Engineer: The target is bovine StAR-related lipid transfer protein 5 (STARD5): MDLATAAQVSEAVAEKMLQYRRDKSGWKICREGNGVSVSWRPSVEFPGNLYKGEGIVNGTPEQVWDCVKPLAGTLRAQWDENVNSFEIIESLTDTLLFSRTTTPSAVMKLISPRDFVDLILVRTYEDGTISSNAANVEHPSCPPNPAYVRGFNHPCGCFCEPLPGEPNKTSLVTFFQTDLSGYLPQSVVDSFFPRSMAGFYANLEKAVKKFFG

The starting binder is an antibody Fv: VH: QVQLQESGPGLVRPSQTLSLTCTVSGYSISSGYSWSWVRQPPGRGLEWIGYIYYSGSTTYNPSLKSRVTMLRDTSKNQFSLRLSSVTAADTAVYYCARLEVTSSGTVYFDYWGQGSLVTVSS VL: DIQMTQSPSSLSASVGDRVTITCRASQDISSSLNWYQQKPGKAPKLLIYRASSLQSGVPSRFSGSGSGTDFTFTISSLQPEDIATYYCQQSSSTPYTFGQGTKVEIK

In silico complex, binder last:
Amino acid sequence: MDLATAAQVSEAVAEKMLQYRRDKSGWKICREGNGVSVSWRPSVEFPGNLYKGEGIVNGTPEQVWDCVKPLAGTLRAQWDENVNSFEIIESLTDTLLFSRTTTPSAVMKLISPRDFVDLILVRTYEDGTISSNAANVEHPSCPPNPAYVRGFNHPCGCFCEPLPGEPNKTSLVTFFQTDLSGYLPQSVVDSFFPRSMAGFYANLEKAVKKFFG
Amino acid sequence: QVQLQESGPGLVRPSQTLSLTCTVSGYSISSGYSWSWVRQPPGRGLEWIGYIYYSGSTTYNPSLKSRVTMLRDTSKNQFSLRLSSVTAADTAVYYCARLEVTSSGTVYFDYWGQGSLVTVSS
Amino acid sequence: DIQMTQSPSSLSASVGDRVTITCRASQDISSSLNWYQQKPGKAPKLLIYRASSLQSGVPSRFSGSGSGTDFTFTISSLQPEDIATYYCQQSSSTPYTFGQGTKVEIK
């Protein structure tokens, strides 16, 4: 995939992410507590759910971004229990790249390890918000590996947002719509994502303290 | 419903500039997608010319890049093609088309105009 | 540029026959291949995207398969309205390129 095609694809993904962030209707809360809200609605991309996480993280936008960014120098794999490894396969620009992410087994080994190959775009906005925007892509350097079940990310990522008047707090909005593939009971899948998203915010709070506190 | 319609002169003299306009209805060209030109010489296959992003940036087929300019007029919901220094080899049916991107990273042309034959002849 | 070689250039078949068209890319394009139908005097129409995904409203007798460099388009039971020229098109890298086309006729 050349730079021109990747730019077009990633911009389309980023525009879908903006639509999700702006749309206030159709969301159903499935988990709420400790300043974190997880909501869902049916995905239009696949027969599954689109999940939205919303929470305030105690840290500056720069500190929070360093923990979550899908870029070189990220701290993500050091603290995120759902990320075993994050590898940059190819960088087309500083903010447009191909990645491979691996996950550990989950739910008492009912969910075996997955790998994900994604095209990632990072956007910066005039208000200081930074977004990550990712979706599944095929890459010749990353054929299916029998050690993993190949997962499929539909448009996903986060918005790392400054809070006016609160420089040491960050609003983090996350979106996930992931096909884990394989033969998994729907009830296992439906319980896994909300729990994992709530756990992500709790672990991120600890990570920001650990790395910057 | 999204519709695309080509307009412009059907006859252009050699060495002059071919100019075509695509009028889009049912979707704002500044709101999404890429907007493309594709041509087909009579009895021949299809050749992609280029596209303009909804944000205004352009990408052209390298074989035509030195002679091609694409622009848009968002107030009229139109995008245009200029092809300079034409020869008989540029005689073709010219299509405008919308370039769709799926969440799976696939790119394809989902809506096409009816096509406009442009003949380059002295 | 990625060259797309389509075969055969033309074919004749009877109503109800299985029709197969192949397309080969000059380099690995993963699954970034689309199939279009063009009836005489009309614009192309998308049938299949990403090698094997059927566009909405397209009859199920149309199918596609393949990845990498070798792709196949199939009409399981040819109908009179399927008289057209069929094009493969790669969308992996610019310039986006088309096969030469396959003209399908009824005997």

How does it sit on the target?

Analyst: It has no reliably predicted position. All structures and binding effects here are computed, and none is an experimental finding. Residues are numbered sequentially along each chain, not by an antibody scheme.

Engineer: The first round changes heavy Ser104 to Tyr in CDR-H3. Would that be a gain or a loss for binding?

Analyst: With no settled pose, the serine has no contacts to assign. The prediction is neither one: the variant fares just as poorly and remains unplaced.

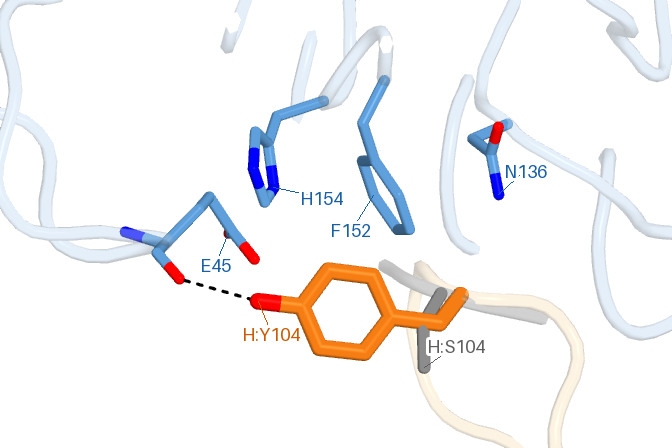
Heavy Ser104 to Tyr, with the old side chain gray, the new one orange, and target Glu45, Asn136, Phe152 and His154 blue. Dashes in these pictures mark polar contacts in a single prediction; the text counts only contacts that most of the models share.

Engineer: If we changed neighboring heavy Ser103 to Leu, would binding suffer?

Analyst: This serine's partners are also unknown. Predicted binding would hold steady at the same poor level, still without a dependable pose.

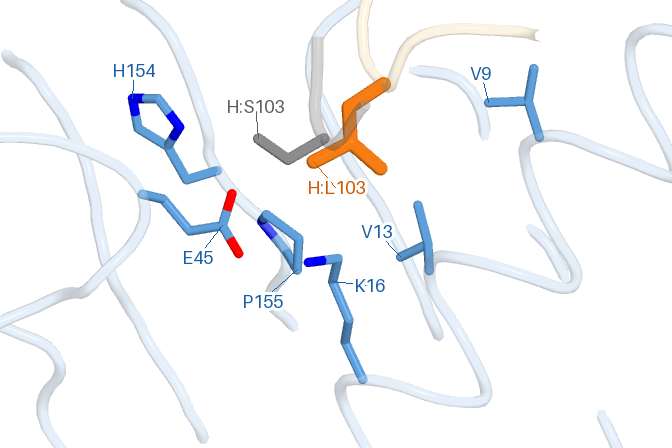
Heavy Ser103 to Leu, with target Val13, Lys16 and Pro155.

Engineer: Would changing light Ser30 to Asn, in CDR-L1, improve on the running best?

Analyst: Again there are no trustworthy contacts to start from. It is predicted to be a lateral change, leaving the placement uncertain.

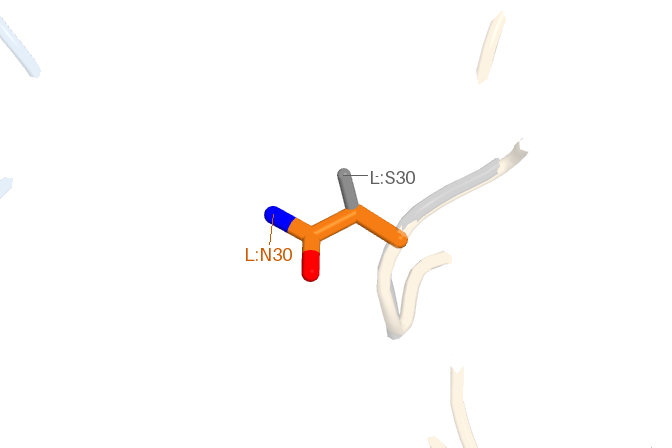
Light Ser30 to Asn, with the old binder laid onto the new pose.

Engineer: With heavy Ser55 to Arg, in CDR-H2, would the binder lose grip?

Analyst: That serine has no established partner either. The modelled grip stays equally poor and no clear pose emerges, so the start remains the running best.

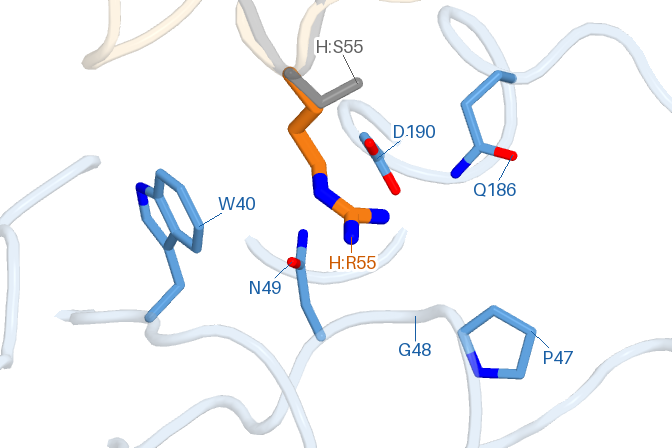
Heavy Ser55 to Arg, with the old binder overlaid on the new pose beside target Trp40, Gln186 and Asp190.

Engineer: Take heavy Ser34 to Thr in CDR-H1, light Ser32 to Tyr in CDR-L1 and light Ser92 to Tyr in CDR-L3, all without defined contacts so far. Would that variant bind less well?

Analyst: No, it is predicted to bind far better, and becomes the running best. Heavy Thr34 hydrogen-bonds to target Gln8. Light Tyr32 lies against target Met1 and Glu138, hydrogen-bonding to the latter's backbone. Light Tyr92 rests on target Met1 and Pro140 and bonds to the Met1 backbone. Tyrosine offers a broad ring and a hydroxyl reaching beyond serine's, which plausibly anchors these loops, but the three changes share the credit.

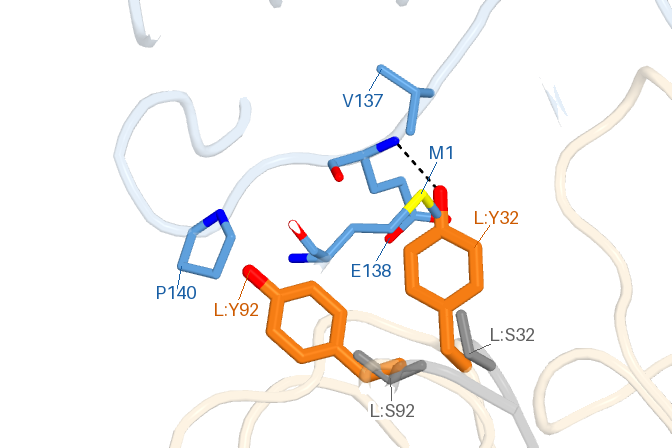
Light Ser32 to Tyr and Ser92 to Tyr, with target Met1, Glu138 and Pro140.

Engineer: Heavy Ser104 now just grazes target Asn136. Does heavy Ser104 to Tyr lose affinity in this setting?

Analyst: No, predicted affinity is roughly preserved, and the change is not kept. The tyrosine hydrogen-bonds to target Glu45 and His154 and presses against Ala135, Phe152, His154 and Pro155. However, heavy Ser103 loses its packing against target Ala12, Val13 and Lys16, which may cancel the benefit.

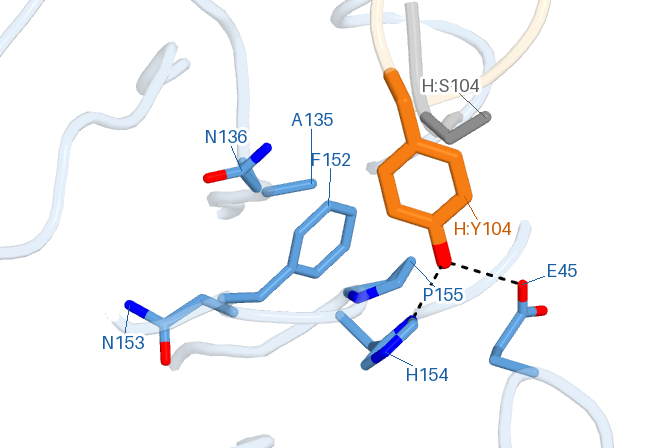
Heavy Ser104 to Tyr, with target Glu45, Phe152, His154 and Pro155.

Engineer: The next round combines heavy Ser55 to Arg, Glu100 to Gln in CDR-H3, and Ser104 to Tyr. Of the old residues, only Ser104 brushes the target. A gain or a loss?

Analyst: A predicted gain, and all three carry forward. Heavy Arg55 forms salt bridges with target Glu11 and Glu15, though it also nears the positive target Arg123. Heavy Tyr104 makes much the same trade as before, and heavy Gln100 has no lasting contact. Since the tyrosine alone changes little, the other changes seem necessary. Charge pairing with the acidic helix is a likely reason, but Arg55 is not isolated here.

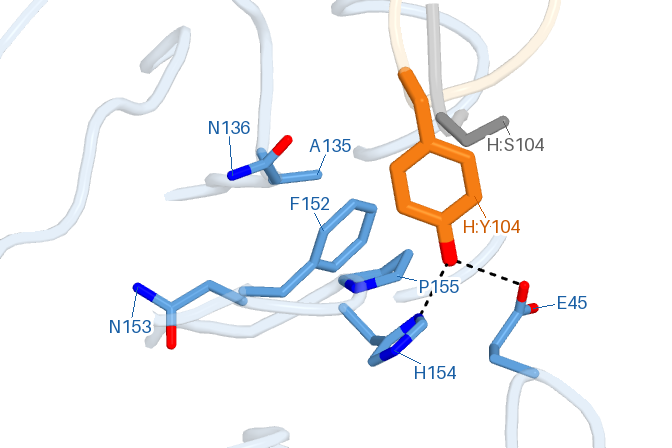
Heavy Ser104 to Tyr, with target Glu45, Asn136, Phe152 and His154.

Engineer: Suppose we change heavy Tyr53 to Asn and Thr102 to Phe, plus light Asp28 to Val and Ser31 to His. Would binding suffer?

Analyst: Heavy Tyr53, in CDR-H2, leans on target Gln8 and Glu11, while heavy Thr102, in CDR-H3, skims target Val9 and Ala12. In CDR-L1, Asp28 meets target Pro140 and Ser31 hydrogen-bonds to target Glu138. Yes, predicted binding would suffer, so the running best stands.

Heavy Asn53 bonds to target Gln8 but lacks the ring's packing, and heavy Phe102 adds bulk without closer contact. Light Val28 still meets target Pro140, while light His31 contacts target Glu138 without the backbone hydrogen bond. Other contacts go too, including heavy Tyr51's bond to target Gln8. These losses may add up, with no single change clearly responsible.

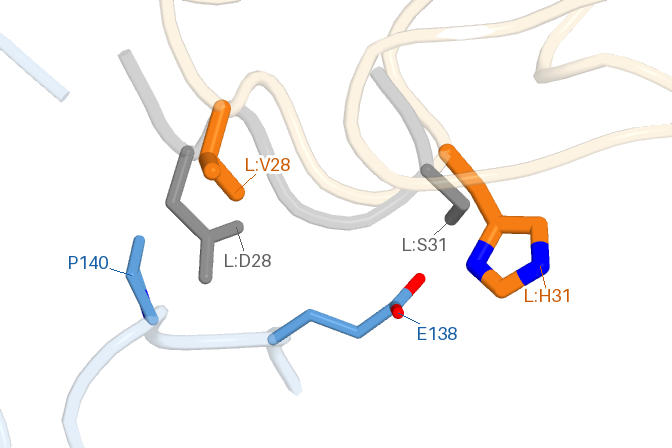
Light Ser31 to His and Asp28 to Val, with target Glu138 and Pro140.

Engineer: Now take heavy Thr34 to Ser, Tyr54 to His and Ser103 to Leu, with light Gln55 to Glu. Would swapping to that variant improve our hit?

Analyst: Heavy Thr34 touches and hydrogen-bonds to target Gln8, heavy Tyr54 in CDR-H2 grazes target Glu15, and heavy Ser103 bonds to target Lys16. Light Gln55, in CDR-L2, has no stable partner. Yes, a slight predicted improvement, making this the running best.

Heavy Leu103 nestles against target Ala12, Val13, Lys16 and Pro155, a largely nonpolar patch that should suit leucine. Heavy Ser34 keeps the bond to target Gln8, while heavy His54 and light Glu55 make no lasting contact. Heavy Tyr53 gains a hydrogen bond to target Glu11, and heavy Tyr104 loses its bond to target Glu45. The leucine may help, but the gain belongs to the group.

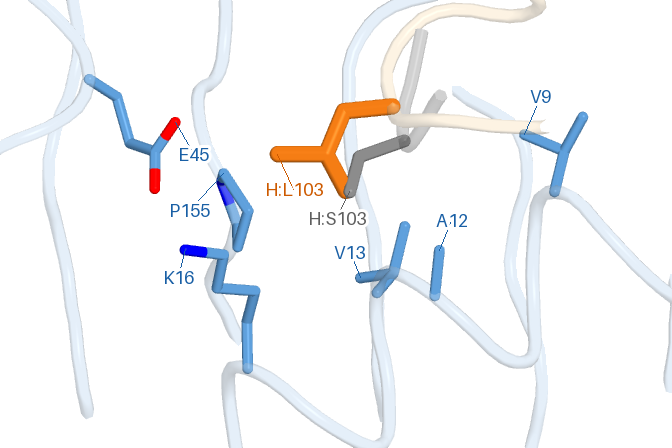
Heavy Ser103 to Leu, with target Ala12, Val13, Lys16 and Pro155.

Engineer: Consider heavy His54 to Tyr, heavy Leu103 to Phe on that patch, and light Ser91 to Thr in CDR-L3, where serine brushes target Thr5. Would it lose grip?

Analyst: No, its modelled grip stays about the same, and nothing is kept. Heavy Phe103 covers leucine's patch and reaches target Glu45. Heavy Tyr54 only skims target Glu11, as light Thr91 does target Thr5. The patch seems to accept a larger hydrophobic group without evident reward.

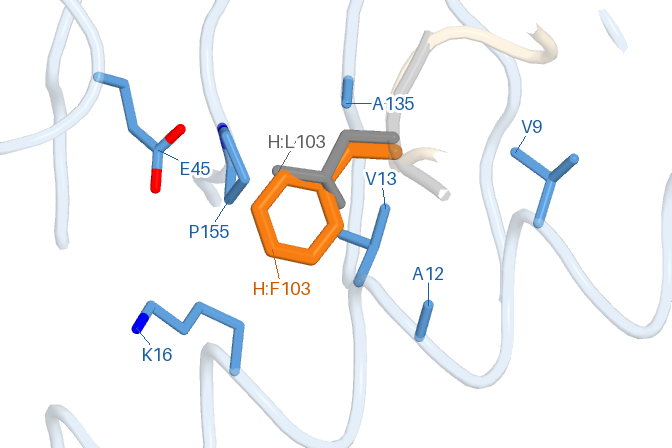
Heavy Leu103 to Phe, with target Ala12, Val13, Lys16, Glu45 and Pro155.

Engineer: With just heavy His54 to Tyr and light Ser91 to Thr, replacing those same marginal residues, would it bind less well?

Analyst: No, it is expected to bind about as well, and the running best stays. Heavy Tyr54 again brushes target Glu11, and light Thr91 has no persistent contact. Both probably engage too little to matter.

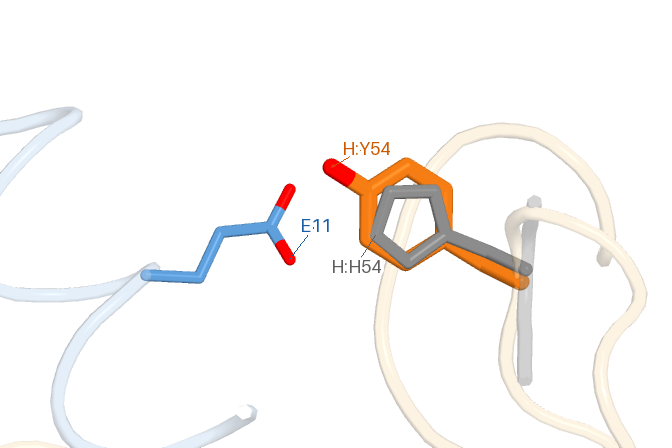
Heavy His54 to Tyr, with target Glu11.

Engineer: What about heavy Ile29 to Phe in CDR-H1, with heavy His54 to Tyr and Gln100 to Thr? None of the old residues holds a target contact. Does that lose affinity?

Analyst: No, computed affinity is about preserved, and the changes are set aside. Only heavy Tyr54 reaches the target, lightly, at Glu11. Some light-chain contacts with target Met1 and Asp2 disappear without apparent cost.

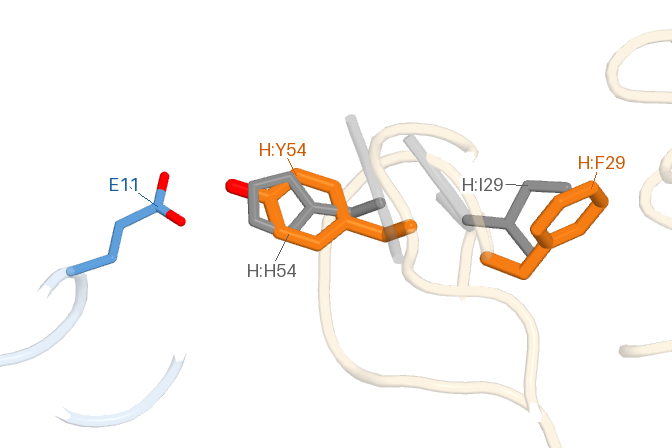
Heavy His54 to Tyr and Ile29 to Phe, with target Glu11.

Engineer: Pair heavy His54 to Tyr with heavy Thr102 to Val, where threonine grazes target Val9 and Ala12. A gain or a loss?

Analyst: A predicted loss, so neither is kept. Heavy Tyr54 now packs against and hydrogen-bonds to target Glu11, but heavy Val102 has no steady partner and heavy Leu103 loses target Ala12. Since Tyr54 is tolerated in other combinations, suspicion falls on valine. It has a methyl in place of threonine's hydroxyl, which may help shape CDR-H3.

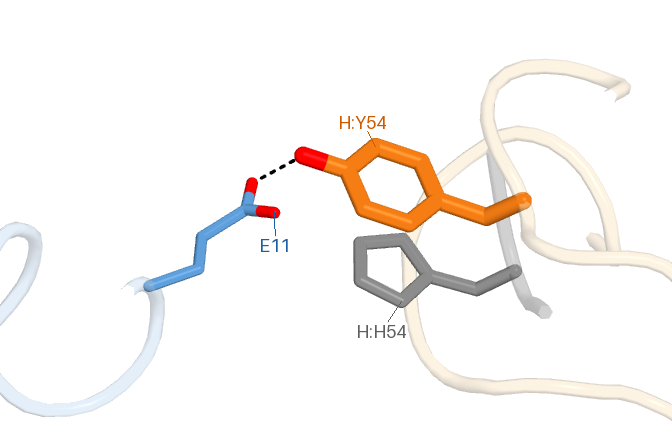
Heavy His54 to Tyr, beside target Glu11.

Engineer: Light Ser31 hydrogen-bonds to target Glu138 through backbone and side chain. With light Ser31 to Asn, would binding suffer?

Analyst: No, predicted binding would hold steady, and serine stays. Asparagine rests against target Glu138 without those bonds. The contacts don't explain why losing them costs so little.

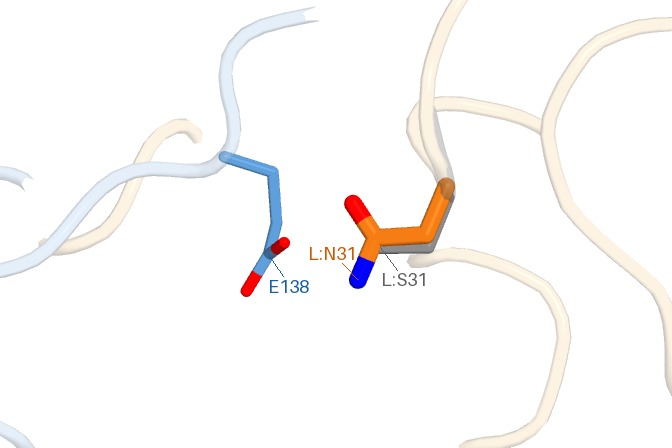
Light Ser31 to Asn, with target Glu138.

Engineer: Which design is best overall?

Analyst: The one from round nine, predicted to bind far better than the start, with a confident interface. It carries heavy His54, Arg55, Gln100, Leu103 and Tyr104, and light Tyr32, Glu55 and Tyr92: VH: QVQLQESGPGLVRPSQTLSLTCTVSGYSISSGYSWSWVRQPPGRGLEWIGYIYHRGSTTYNPSLKSRVTMLRDTSKNQFSLRLSSVTAADTAVYYCARLQVTLYGTVYFDYWGQGSLVTVSS VL: DIQMTQSPSSLSASVGDRVTITCRASQDISSYLNWYQQKPGKAPKLLIYRASSLESGVPSRFSGSGSGTDFTFTISSLQPEDIATYYCQQSYSTPYTFGQGTKVEIK

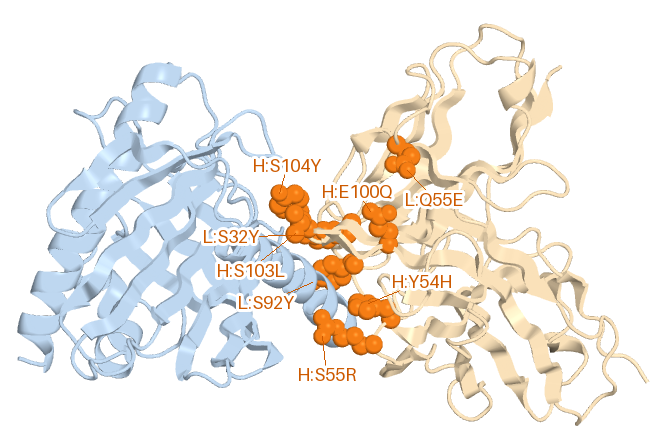
The whole final complex, with the target pale blue, the binder pale orange and side chains that differ from the start as orange spheres.

Engineer: What does this target want from a binder?

Analyst: The predictions favor tyrosines at light 32 and 92 against target Met1, Glu138 and Pro140, supported by hydrogen bonds from light Ser93, Thr94 and Tyr96 to target Asp2 and Thr5. Along the target helix, they favor hydroxyls at heavy 34 and 51 for Gln8, a ring at heavy 53, and a positive charge at heavy 55 for Glu11. In CDR-H3, they favor a hydrophobic residue at 103 against target Ala12 and Val13, and tyrosine at 104 against target Phe152 and His154.

They argue against replacing heavy Thr102 with a nonpolar residue or shrinking heavy Tyr53, though these warnings, like the gains, rest on combined changes.